# Shaping a nanobody against a PhnB-like protein

The starting design is a 118-residue nanobody set against a PhnB-like domain-containing protein from Bacillota, possibly just one domain of it. All structures here are computed, and every binding outcome is a prediction rather than a measurement.

Target: MKKLIPYLTTDHCKEAVDYYHAIFGGEIKNFQMSDGIPGFEQYPNKVLHAEIVINENLTLYLNDIFQTPVTEGNSVILGLEFDSEEEITNIYTALAEEGTIEMELQEAFWGAVHAKVVDKFGFSWELNWEK

Starting nanobody: QVQLQESGGGLVQAGGSLRLSCAASGTSLRHMVMGWYRQAPGKERELVAGILPSGNTFYADSVKSRFTISRDNAKNTVYLQMNSLKPEDTAVYYCAALDVLKGTKLYWGQGTQVTVSS

The predicted pose of the binder on its target:
Amino acid sequence: MKKLIPYLTTDHCKEAVDYYHAIFGGEIKNFQMSDGIPGFEQYPNKVLHAEIVINENLTLYLNDIFQTPVTEGNSVILGLEFDSEEEITNIYTALAEEGTIEMELQEAFWGAVHAKVVDKFGFSWELNWEK
Amino acid sequence: QVQLQESGGGLVQAGGSLRLSCAASGTSLRHMVMGWYRQAPGKERELVAGILPSGNTFYADSVKSRFTISRDNAKNTVYLQMNSLKPEDTAVYYCAALDVLKGTKLYWGQGTQVTVSS
Repeated sequence: MKKLIPYLTTDHCKEAVDYYHAIFGGEIKNFQMSDGIPGFEQYPNKVLHAEIVINENLTLYLNDIFQTPVTEGNSVILGLEFDSEEEITNIYTALAEEGTIEMELQEAFWGAVHAKVVDKFGFSWELNWEK
Repeated sequence: QVQLQESGGGLVQAGGSLRLSCAASGTSLRHMVMGWYRQAPGKERELVAGILPSGNTFYADSVKSRFTISRDNAKNTVYLQMNSLKPEDTAVYYCAALDVLKGTKLYWGQGTQVTVSS
């Protein structure tokens, strides 16, 4: 095994790509839209595939909803470990905007700075910084 | 070069079932959007089913709930399970692939005939 890559499926996926790129930075790669492909005329402006390569340890894949709706659940949480108080604070603030805070950014009893957020696209994040 | 080989077509009575296969060579299907298209005599080629690299699937309204697209990346093969076939499903069926990493070329198989008799 080499990598684990979250593959995010959401409606309005082009907006989601821009949103996560603005929050996490990195490079958008292999971005493929449905437009102009024979037979895809009923699926305008859909992301077939996109990649955000944030660093050597973190890559996100994204695609759109075509016919099968997704169900937002609570069984998966994407965990992020941070290098600094500034980084976790900035990412928390960005993800919490238009999202739902499940645990405010705070010092946990074990000494880490910690938060839990559901973002505007319904994905769950756990944010942790070990001092 | 990507090469696609369809199989599994034939003559079947209305209400019957067929399973089409599309074996790929020359590349891995891992990064491909795969589709099944069909072309009836005198008509334009139409997309009937598609599957994304994620496994997300979609279907034309005329075949929804009757056809199922799937892939087996280990065998480098895409399938179309066709149930409850109607005479209107009679066509040449084509496998097609789009490489999302390269983004510019749709690859086509040679086609396999499906004939549904009443």

Numbering runs sequentially along each chain, without an antibody scheme.

The nanobody's CDR2 loop lays L52, S54 and F58 across target strand residues Y7 and N63 and loop residues F40, Y43, F66 and Q67. CDR3 reaches target N30, Q32, P38 and H49, while V33 in CDR1 touches target L48. Framework residues Y37 and L47 meet the target's P38–F40 stretch.

Each trial changes the best design so far, the incumbent, and is compared with it.

## 1. S54D + L101F

In CDR2, S54 touches target Y7 and hydrogen-bonds to N63. In CDR3, L101 rests against target N30. Predicted binding is reduced, and the starting design stays.

Aspartate keeps the hydrogen bond but loses Y7, while phenylalanine still meets N30. The lost aromatic contact or the added charge may be responsible.

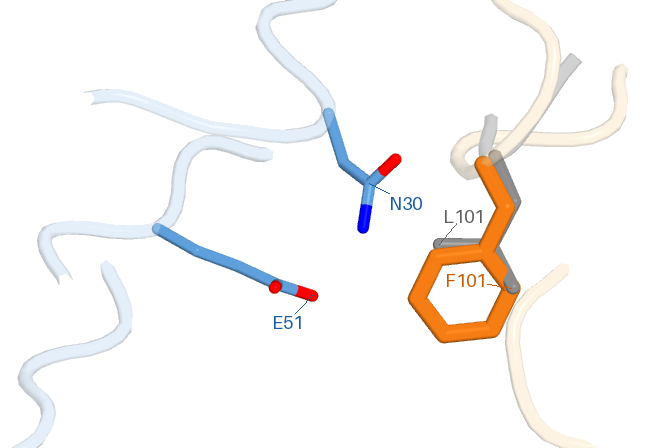
L101F beside target N30 and E51, with the old side chain gray, the new one orange and target residues blue. Here and below, any dashes link polar atoms that lie close in one sampled model; the discussion ignores those that don't recur across predictions.

## 2. N56L

N56 in CDR2 only grazes target T9, N63 and D64. With leucine, the modelled interaction gets stronger, making this the incumbent.

L56 settles against target F66. Elsewhere, the backbone of binder Y59 gains a hydrogen bond to target Y43, and binder L106 reaches target I37. A hydrophobic side chain probably suits this aromatic neighborhood better than a loosely engaged amide.

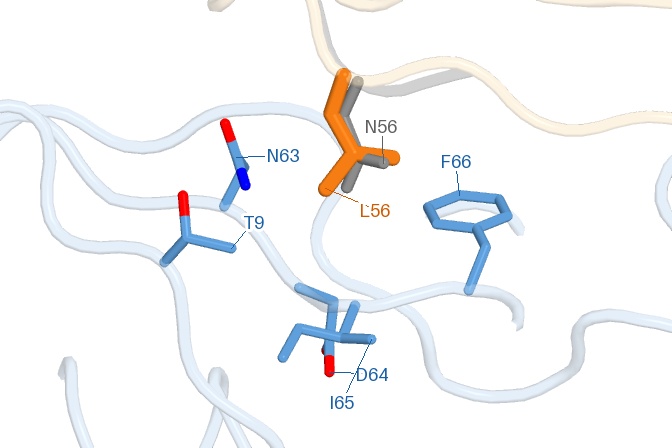
N56L with target T9, N63, D64 and F66.

## 3. R30K + P53I + L98I

R30 in CDR1 has no steady target contact. P53 in CDR2 brushes target Y7, L48 and H49, and L98 in CDR3 touches Q32. The combination is computed to be favorable, and all three changes carry forward.

I53 now leans on target H49 and I98 adds I37, although binder L101 slips from N30. Binder K30 remains unengaged. The isoleucines plausibly fill space better, but their contributions cannot be separated.

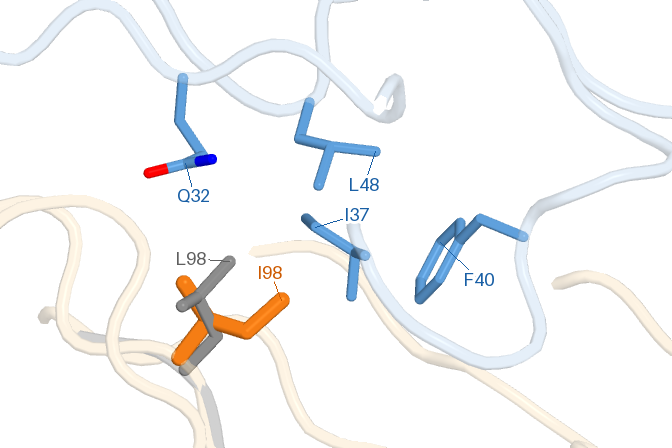
L98I among target Q32, I37, F40 and L48.

## 4. S54D + Y59N

S54 engages target Y7 and N63, while Y59 in CDR2 hydrogen-bonds through its backbone to Y43 and Q67. This design ranks far lower.

D54 keeps its partners and adds a hydrogen bond to target T9, but N59 loses Y43. The binder also gives up contacts with target L48 and F66. An extra hydrogen bond seems poor compensation for looser hydrophobic packing.

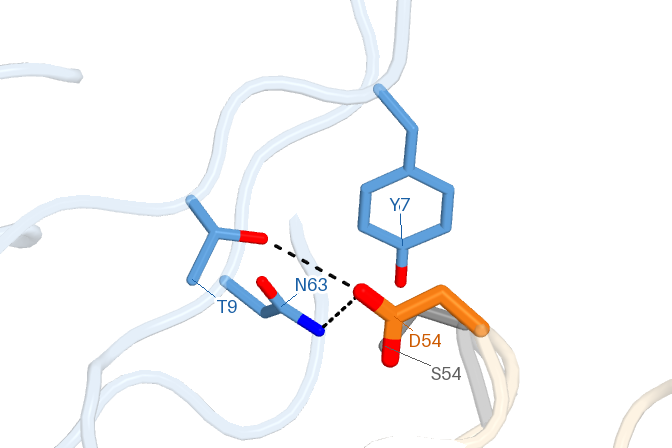
S54D beside target Y7, T9 and N63.

## 5. V33T + S54P + V100I

V33 touches target L48, S54 meets Y7 and N63, and V100 in CDR3 lies against Q32 and H49. Predicted binding falls sharply.

Proline has no hydroxyl, and the bond to target N63 disappears. The more polar T33 hardly reaches L48, while I100 keeps valine's partners. Binder L56 also leaves target F66, suggesting a wider disturbance of CDR2.

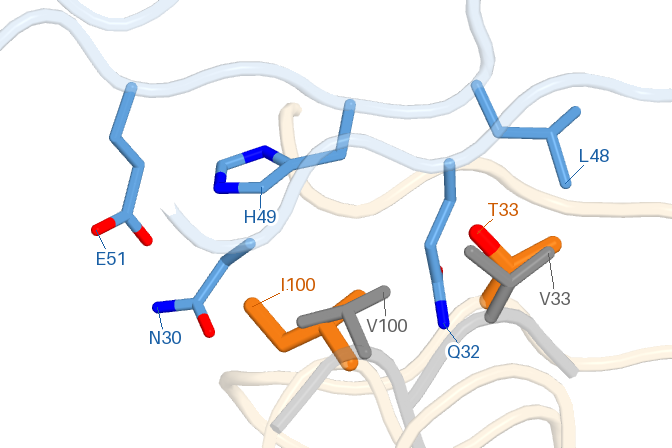
V100I and V33T with target N30, Q32, L48 and H49.

## 6. I53F + L106I

I53 rests on target H49, and L106 in CDR3 on P38. The result is much less likely to bind, by the model.

F53 adds target Y7 and Y61, and I106 keeps P38. Other contacts shuffle: binder L56 loses F66, I98 trades Q32 for F40, and L101 regains N30. The ring may shift the loops, though the contacts do not clearly explain so large a drop.

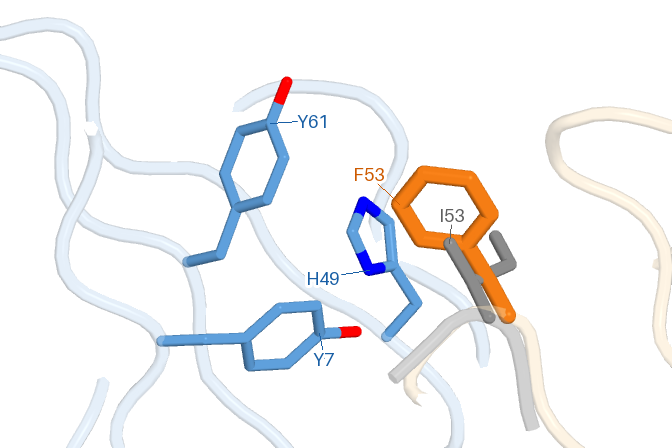
I53F beside target Y7, H49 and Y61.

## 7. I53Q + L56E + F58S

All three sit in CDR2: I53 against target H49, L56 against F66, and F58 among F40, Y43, F66 and Q67. The swap is computed to be strongly unfavorable.

The model cannot place this nanobody reliably, so no new contacts can be read. Making three hydrophobic side chains polar or charged probably strips away much of the loop's grip.

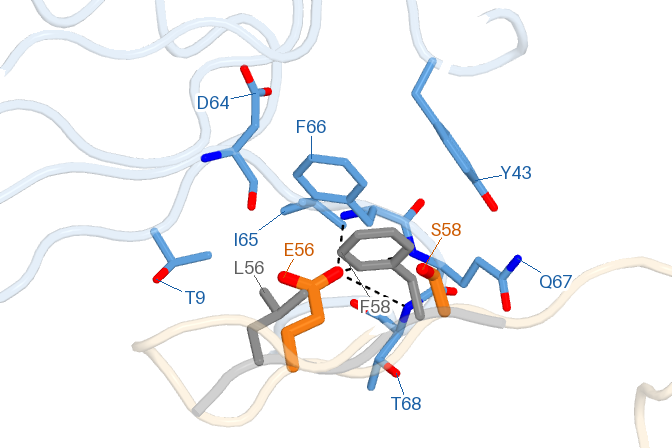
L56E and F58S near target T9, Y43, F66 and Q67.

## 8. V33I + I98L + T104K

V33 touches target L48, I98 meets Q32 and I37, and T104 in CDR3 lies against Q32. Predicted binding is essentially unchanged, so the incumbent stays.

I33 keeps target L48, while L98 and K104 only skim the surface. The backbone of binder G103 gains a hydrogen bond to target Q32, perhaps offsetting the lighter packing.

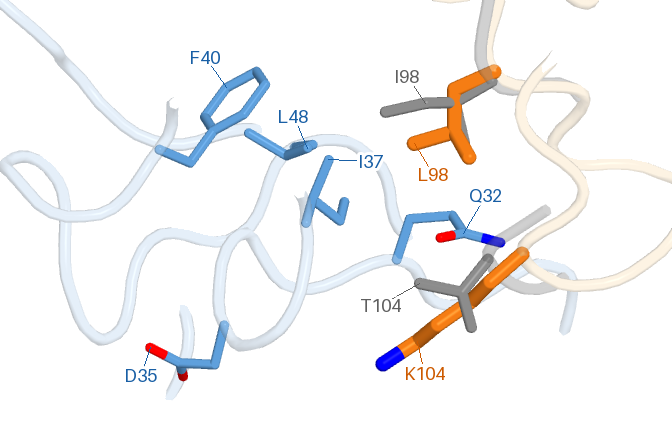
I98L and T104K with target Q32, D35, I37 and L48.

## 9. L52F + S54T

L52 in CDR2 fits among target L48, N63 and F66, close to where S54 meets Y7 and N63. The modelled interaction gets much weaker.

Both new residues lose target N63, even though threonine retains a hydroxyl. Binder V33, I53 and L56 lose their contacts too. The added bulk may prevent CDR2 from seating closely.

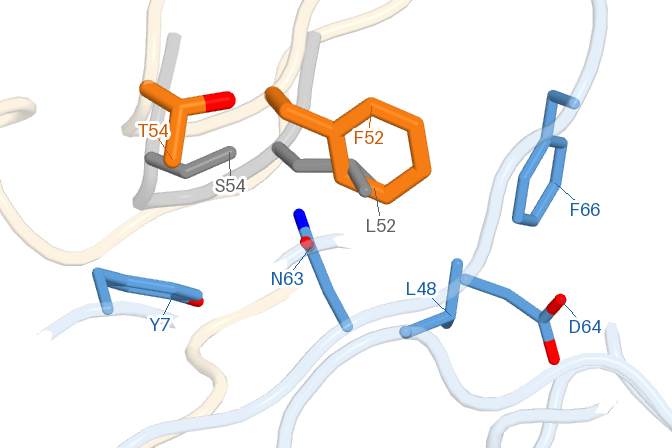
L52F and S54T with target Y7, L48, N63 and F66.

## 10. I53D + S54L + I98L

I53 leans on target H49, S54 engages Y7 and N63, and I98 touches Q32 and I37. The variant ranks well below the incumbent.

D53 hydrogen-bonds to target H49, while L54 touches Y7 and N63 without a hydrogen bond. L98 loosens, and binder V33 loses target L48. Since I98L appeared in the neutral trial 8, suspicion falls mainly on the CDR2 changes.

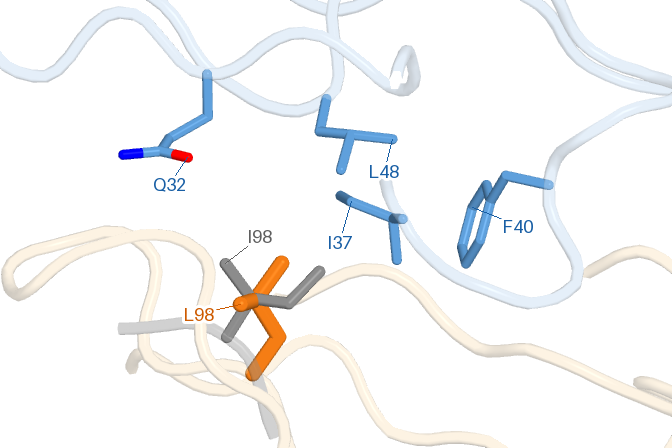
I98L near target Q32, I37, F40 and L48.

## 11. L52T + V100Y

L52 contacts target L48, N63 and F66, and V100 contacts Q32 and H49. Predicted binding is greatly reduced.

No dependable arrangement of the complex emerges. Threonine could leave a gap where leucine sat, or tyrosine could crowd valine's place, but either explanation is a guess.

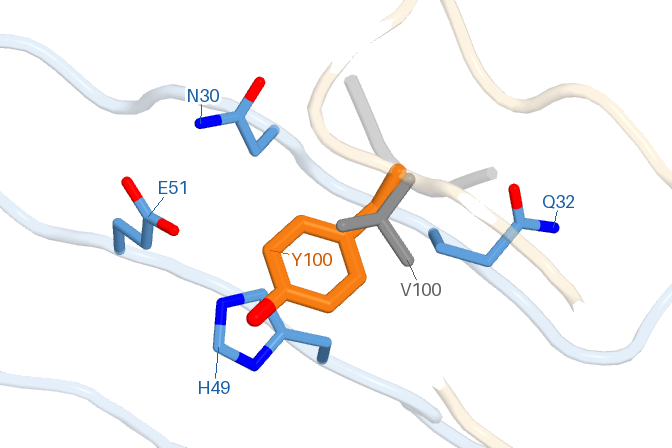
V100Y beside target N30, Q32 and H49.

## 12. L56F + L101S

L56 rests against target F66, while L101 by now only grazes N30. The pair is more likely to bind, by the model, and becomes the incumbent.

F56 lies against target T9 and T68 instead of F66, and S101 stays peripheral. Binder I98 gains target F40, although V33 loses L48 and Y59 loses its bond to Y43. The ring may cover the threonines well while serine removes an underused hydrophobic group, but neither change is tested alone.

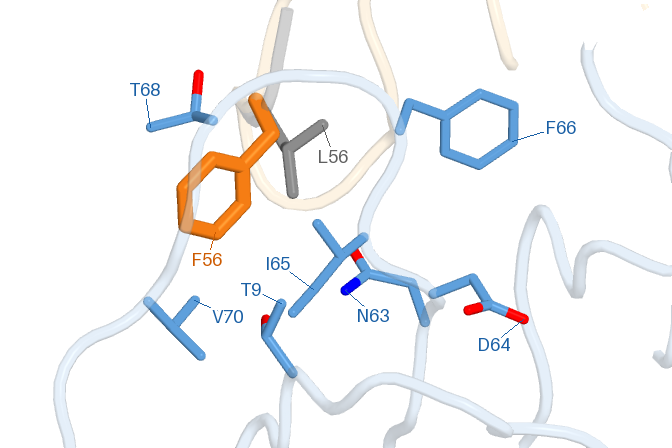
L56F with target T9, F66, T68 and V70.

## 13. L52Y + F58L + G103H

L52 touches target L48, N63 and F66, and F58 sits among F40, Y43, F66 and Q67. G103 in CDR3 just brushes Q32. These changes are computed to be highly unfavorable.

The nanobody's position becomes too uncertain to assign contacts. Enlarging one CDR2 side chain while shrinking another may spoil the fit around target F66, which both normally touch.

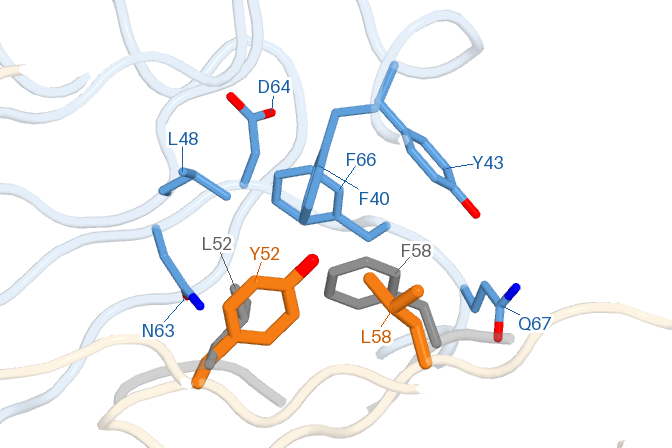
F58L and L52Y with target F40, Y43, L48 and F66.

## 14. S54L + V100A

S54 meets target Y7 and N63, and V100 now spans N30, Q32 and H49. The modelled interaction weakens considerably.

L54 keeps only target Y7, and A100 only Q32. Neighboring binder L52 loses L48 and N63. Leucine probably crowds the serine's niche, while alanine looks too short to replace valine.

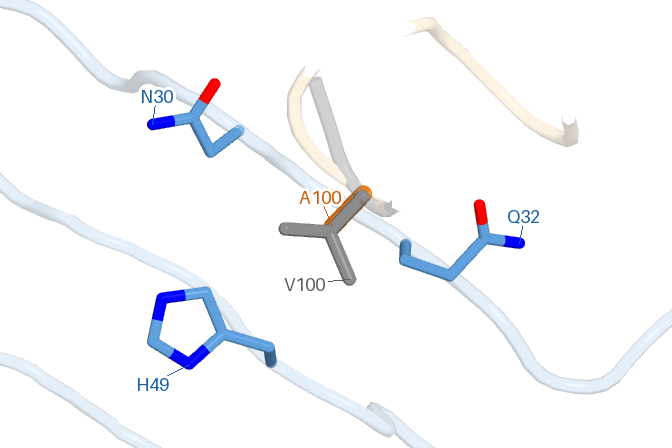
V100A beside target N30, Q32 and H49.

## 15. S54W + F56L

S54 engages target Y7 and N63, and F56 covers T9 and T68. Predicted binding drops steeply.

W54 touches target Y7 and Y61 but forfeits N63, and L56 returns to F66. In CDR3, I98 loses target F40 and T104 loses a backbone hydrogen bond to Q32. Leucine at 56 served in earlier incumbents, so the bulky tryptophan is the likelier cause.

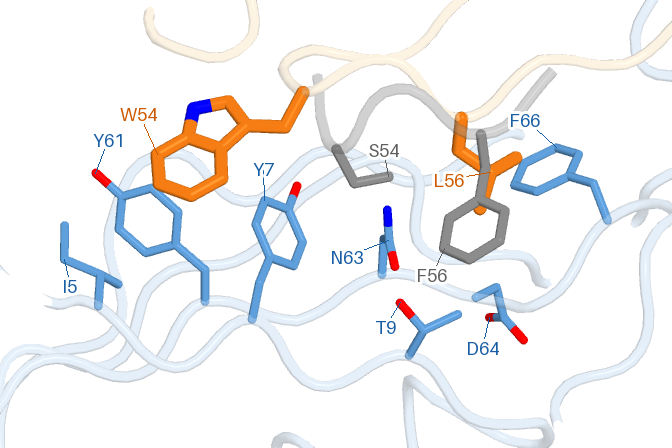
F56L and S54W with target Y7, T9, Y61, N63 and F66.

## 16. T104K

T104 hydrogen-bonds through its backbone to target Q32. With lysine, the design ranks about level, and the incumbent is kept.

K104 bonds to the backbone of target D35 instead, and binder V33 regains L48. This position appears able to exchange one polar contact for another at little cost.

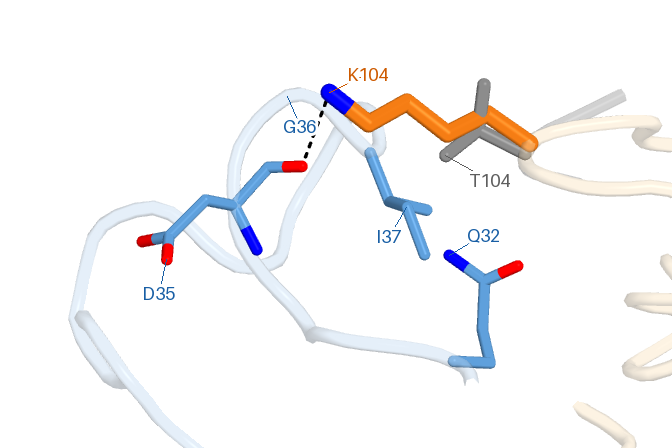
T104K near target Q32, D35 and I37.

## 17. S54F + F58I

S54 touches target Y7 and bonds to N63, while F58 meets F40, Y43, F66 and Q67. By the model, this variant is far less likely to bind.

I58 keeps the same partners, but F54 loses target N63. Binder L52, I98 and T104 also shed contacts. Bulk at 54 is again suspect, though isoleucine may fill the aromatic patch less well than a ring.

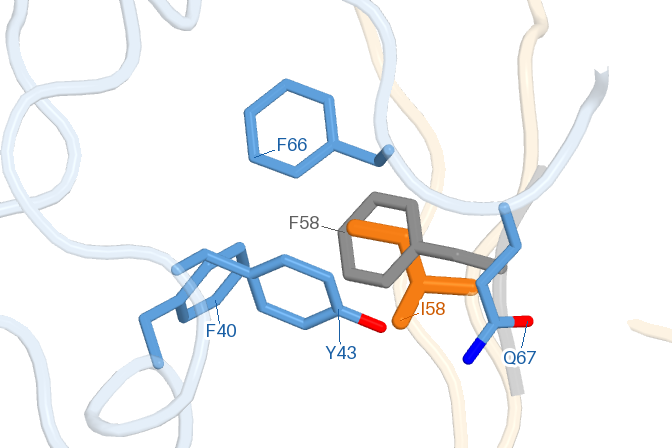
F58I among target F40, Y43, F66 and Q67.

## 18. L52F + Y59F + G103R

L52 sits against target L48, N63 and F66, Y59 bonds through its backbone to Q67, and G103 skims Q32. The design ranks lower.

F59 preserves the backbone bond, and R103 remains marginal. F52 trades target N63 for F40, while binder F58 loses F40 and F66 and I98 loses F40. The new ring seems to compete with its neighbors for the same surface.

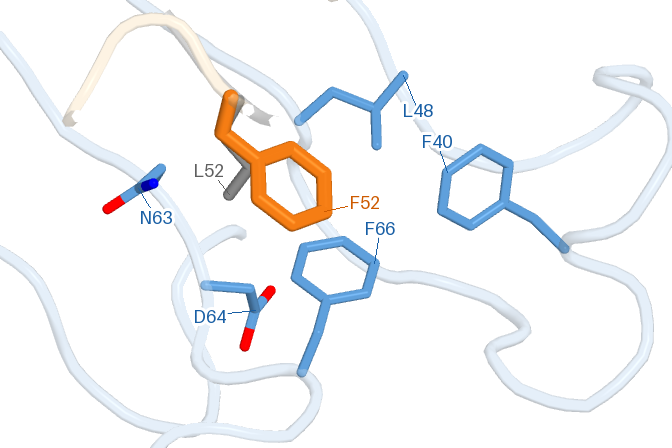
L52F with target F40, L48, N63 and F66.

## What this target wants

The best design comes from trial 12 and carries R30K + P53I + N56F + L98I + L101S. It ranks far above the start in predicted binding, with a confidently modelled interface.

Final nanobody: QVQLQESGGGLVQAGGSLRLSCAASGTSLKHMVMGWYRQAPGKERELVAGILISGFTFYADSVKSRFTISRDNAKNTVYLQMNSLKPEDTAVYYCAAIDVSKGTKLYWGQGTQVTVSS

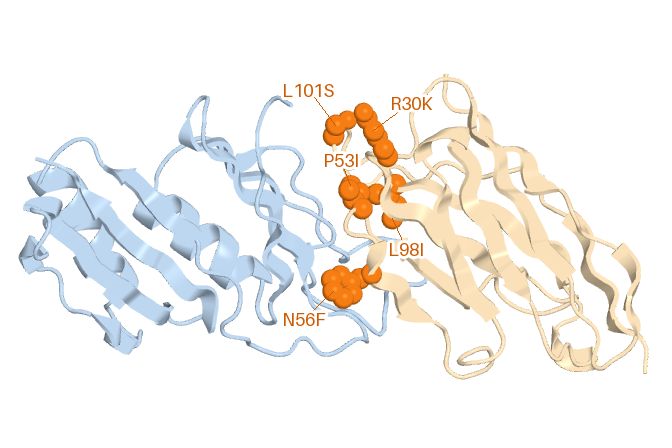
The final complex, with the target pale blue, the binder pale orange and side chains that differ from the start as orange spheres.

The predictions favor a mostly hydrophobic CDR2 surrounding a small polar residue. Binder L52 fits among target L48, N63 and F66, I53 meets H49, and F58 occupies the aromatic patch of F40, Y43 and F66. Position 56 favors a hydrophobic side chain, with leucine the only change that improves predicted binding on its own and phenylalanine present in the best design. Serine at 54 touches target Y7 and hydrogen-bonds to N63. Every design replacing it ranks lower, though always with other changes alongside.

In CDR3, the model favors medium-sized aliphatic residues: I98 against target Q32, I37, F40 and L48, and V100 against N30, Q32 and H49. Binder Y37, L47 and L106 hold the target's P38–F40 stretch, and the backbone of Y59 bonds to target Q67. There is more freedom at binder position 101, where serine is accommodated, and at 104, which takes threonine or lysine.

The predictions argue against aromatic bulk at binder positions 52 to 54, smaller side chains at 58, and polar replacements across the hydrophobic face of CDR2. A new contact is of little value when it comes with the loss of the packing around it.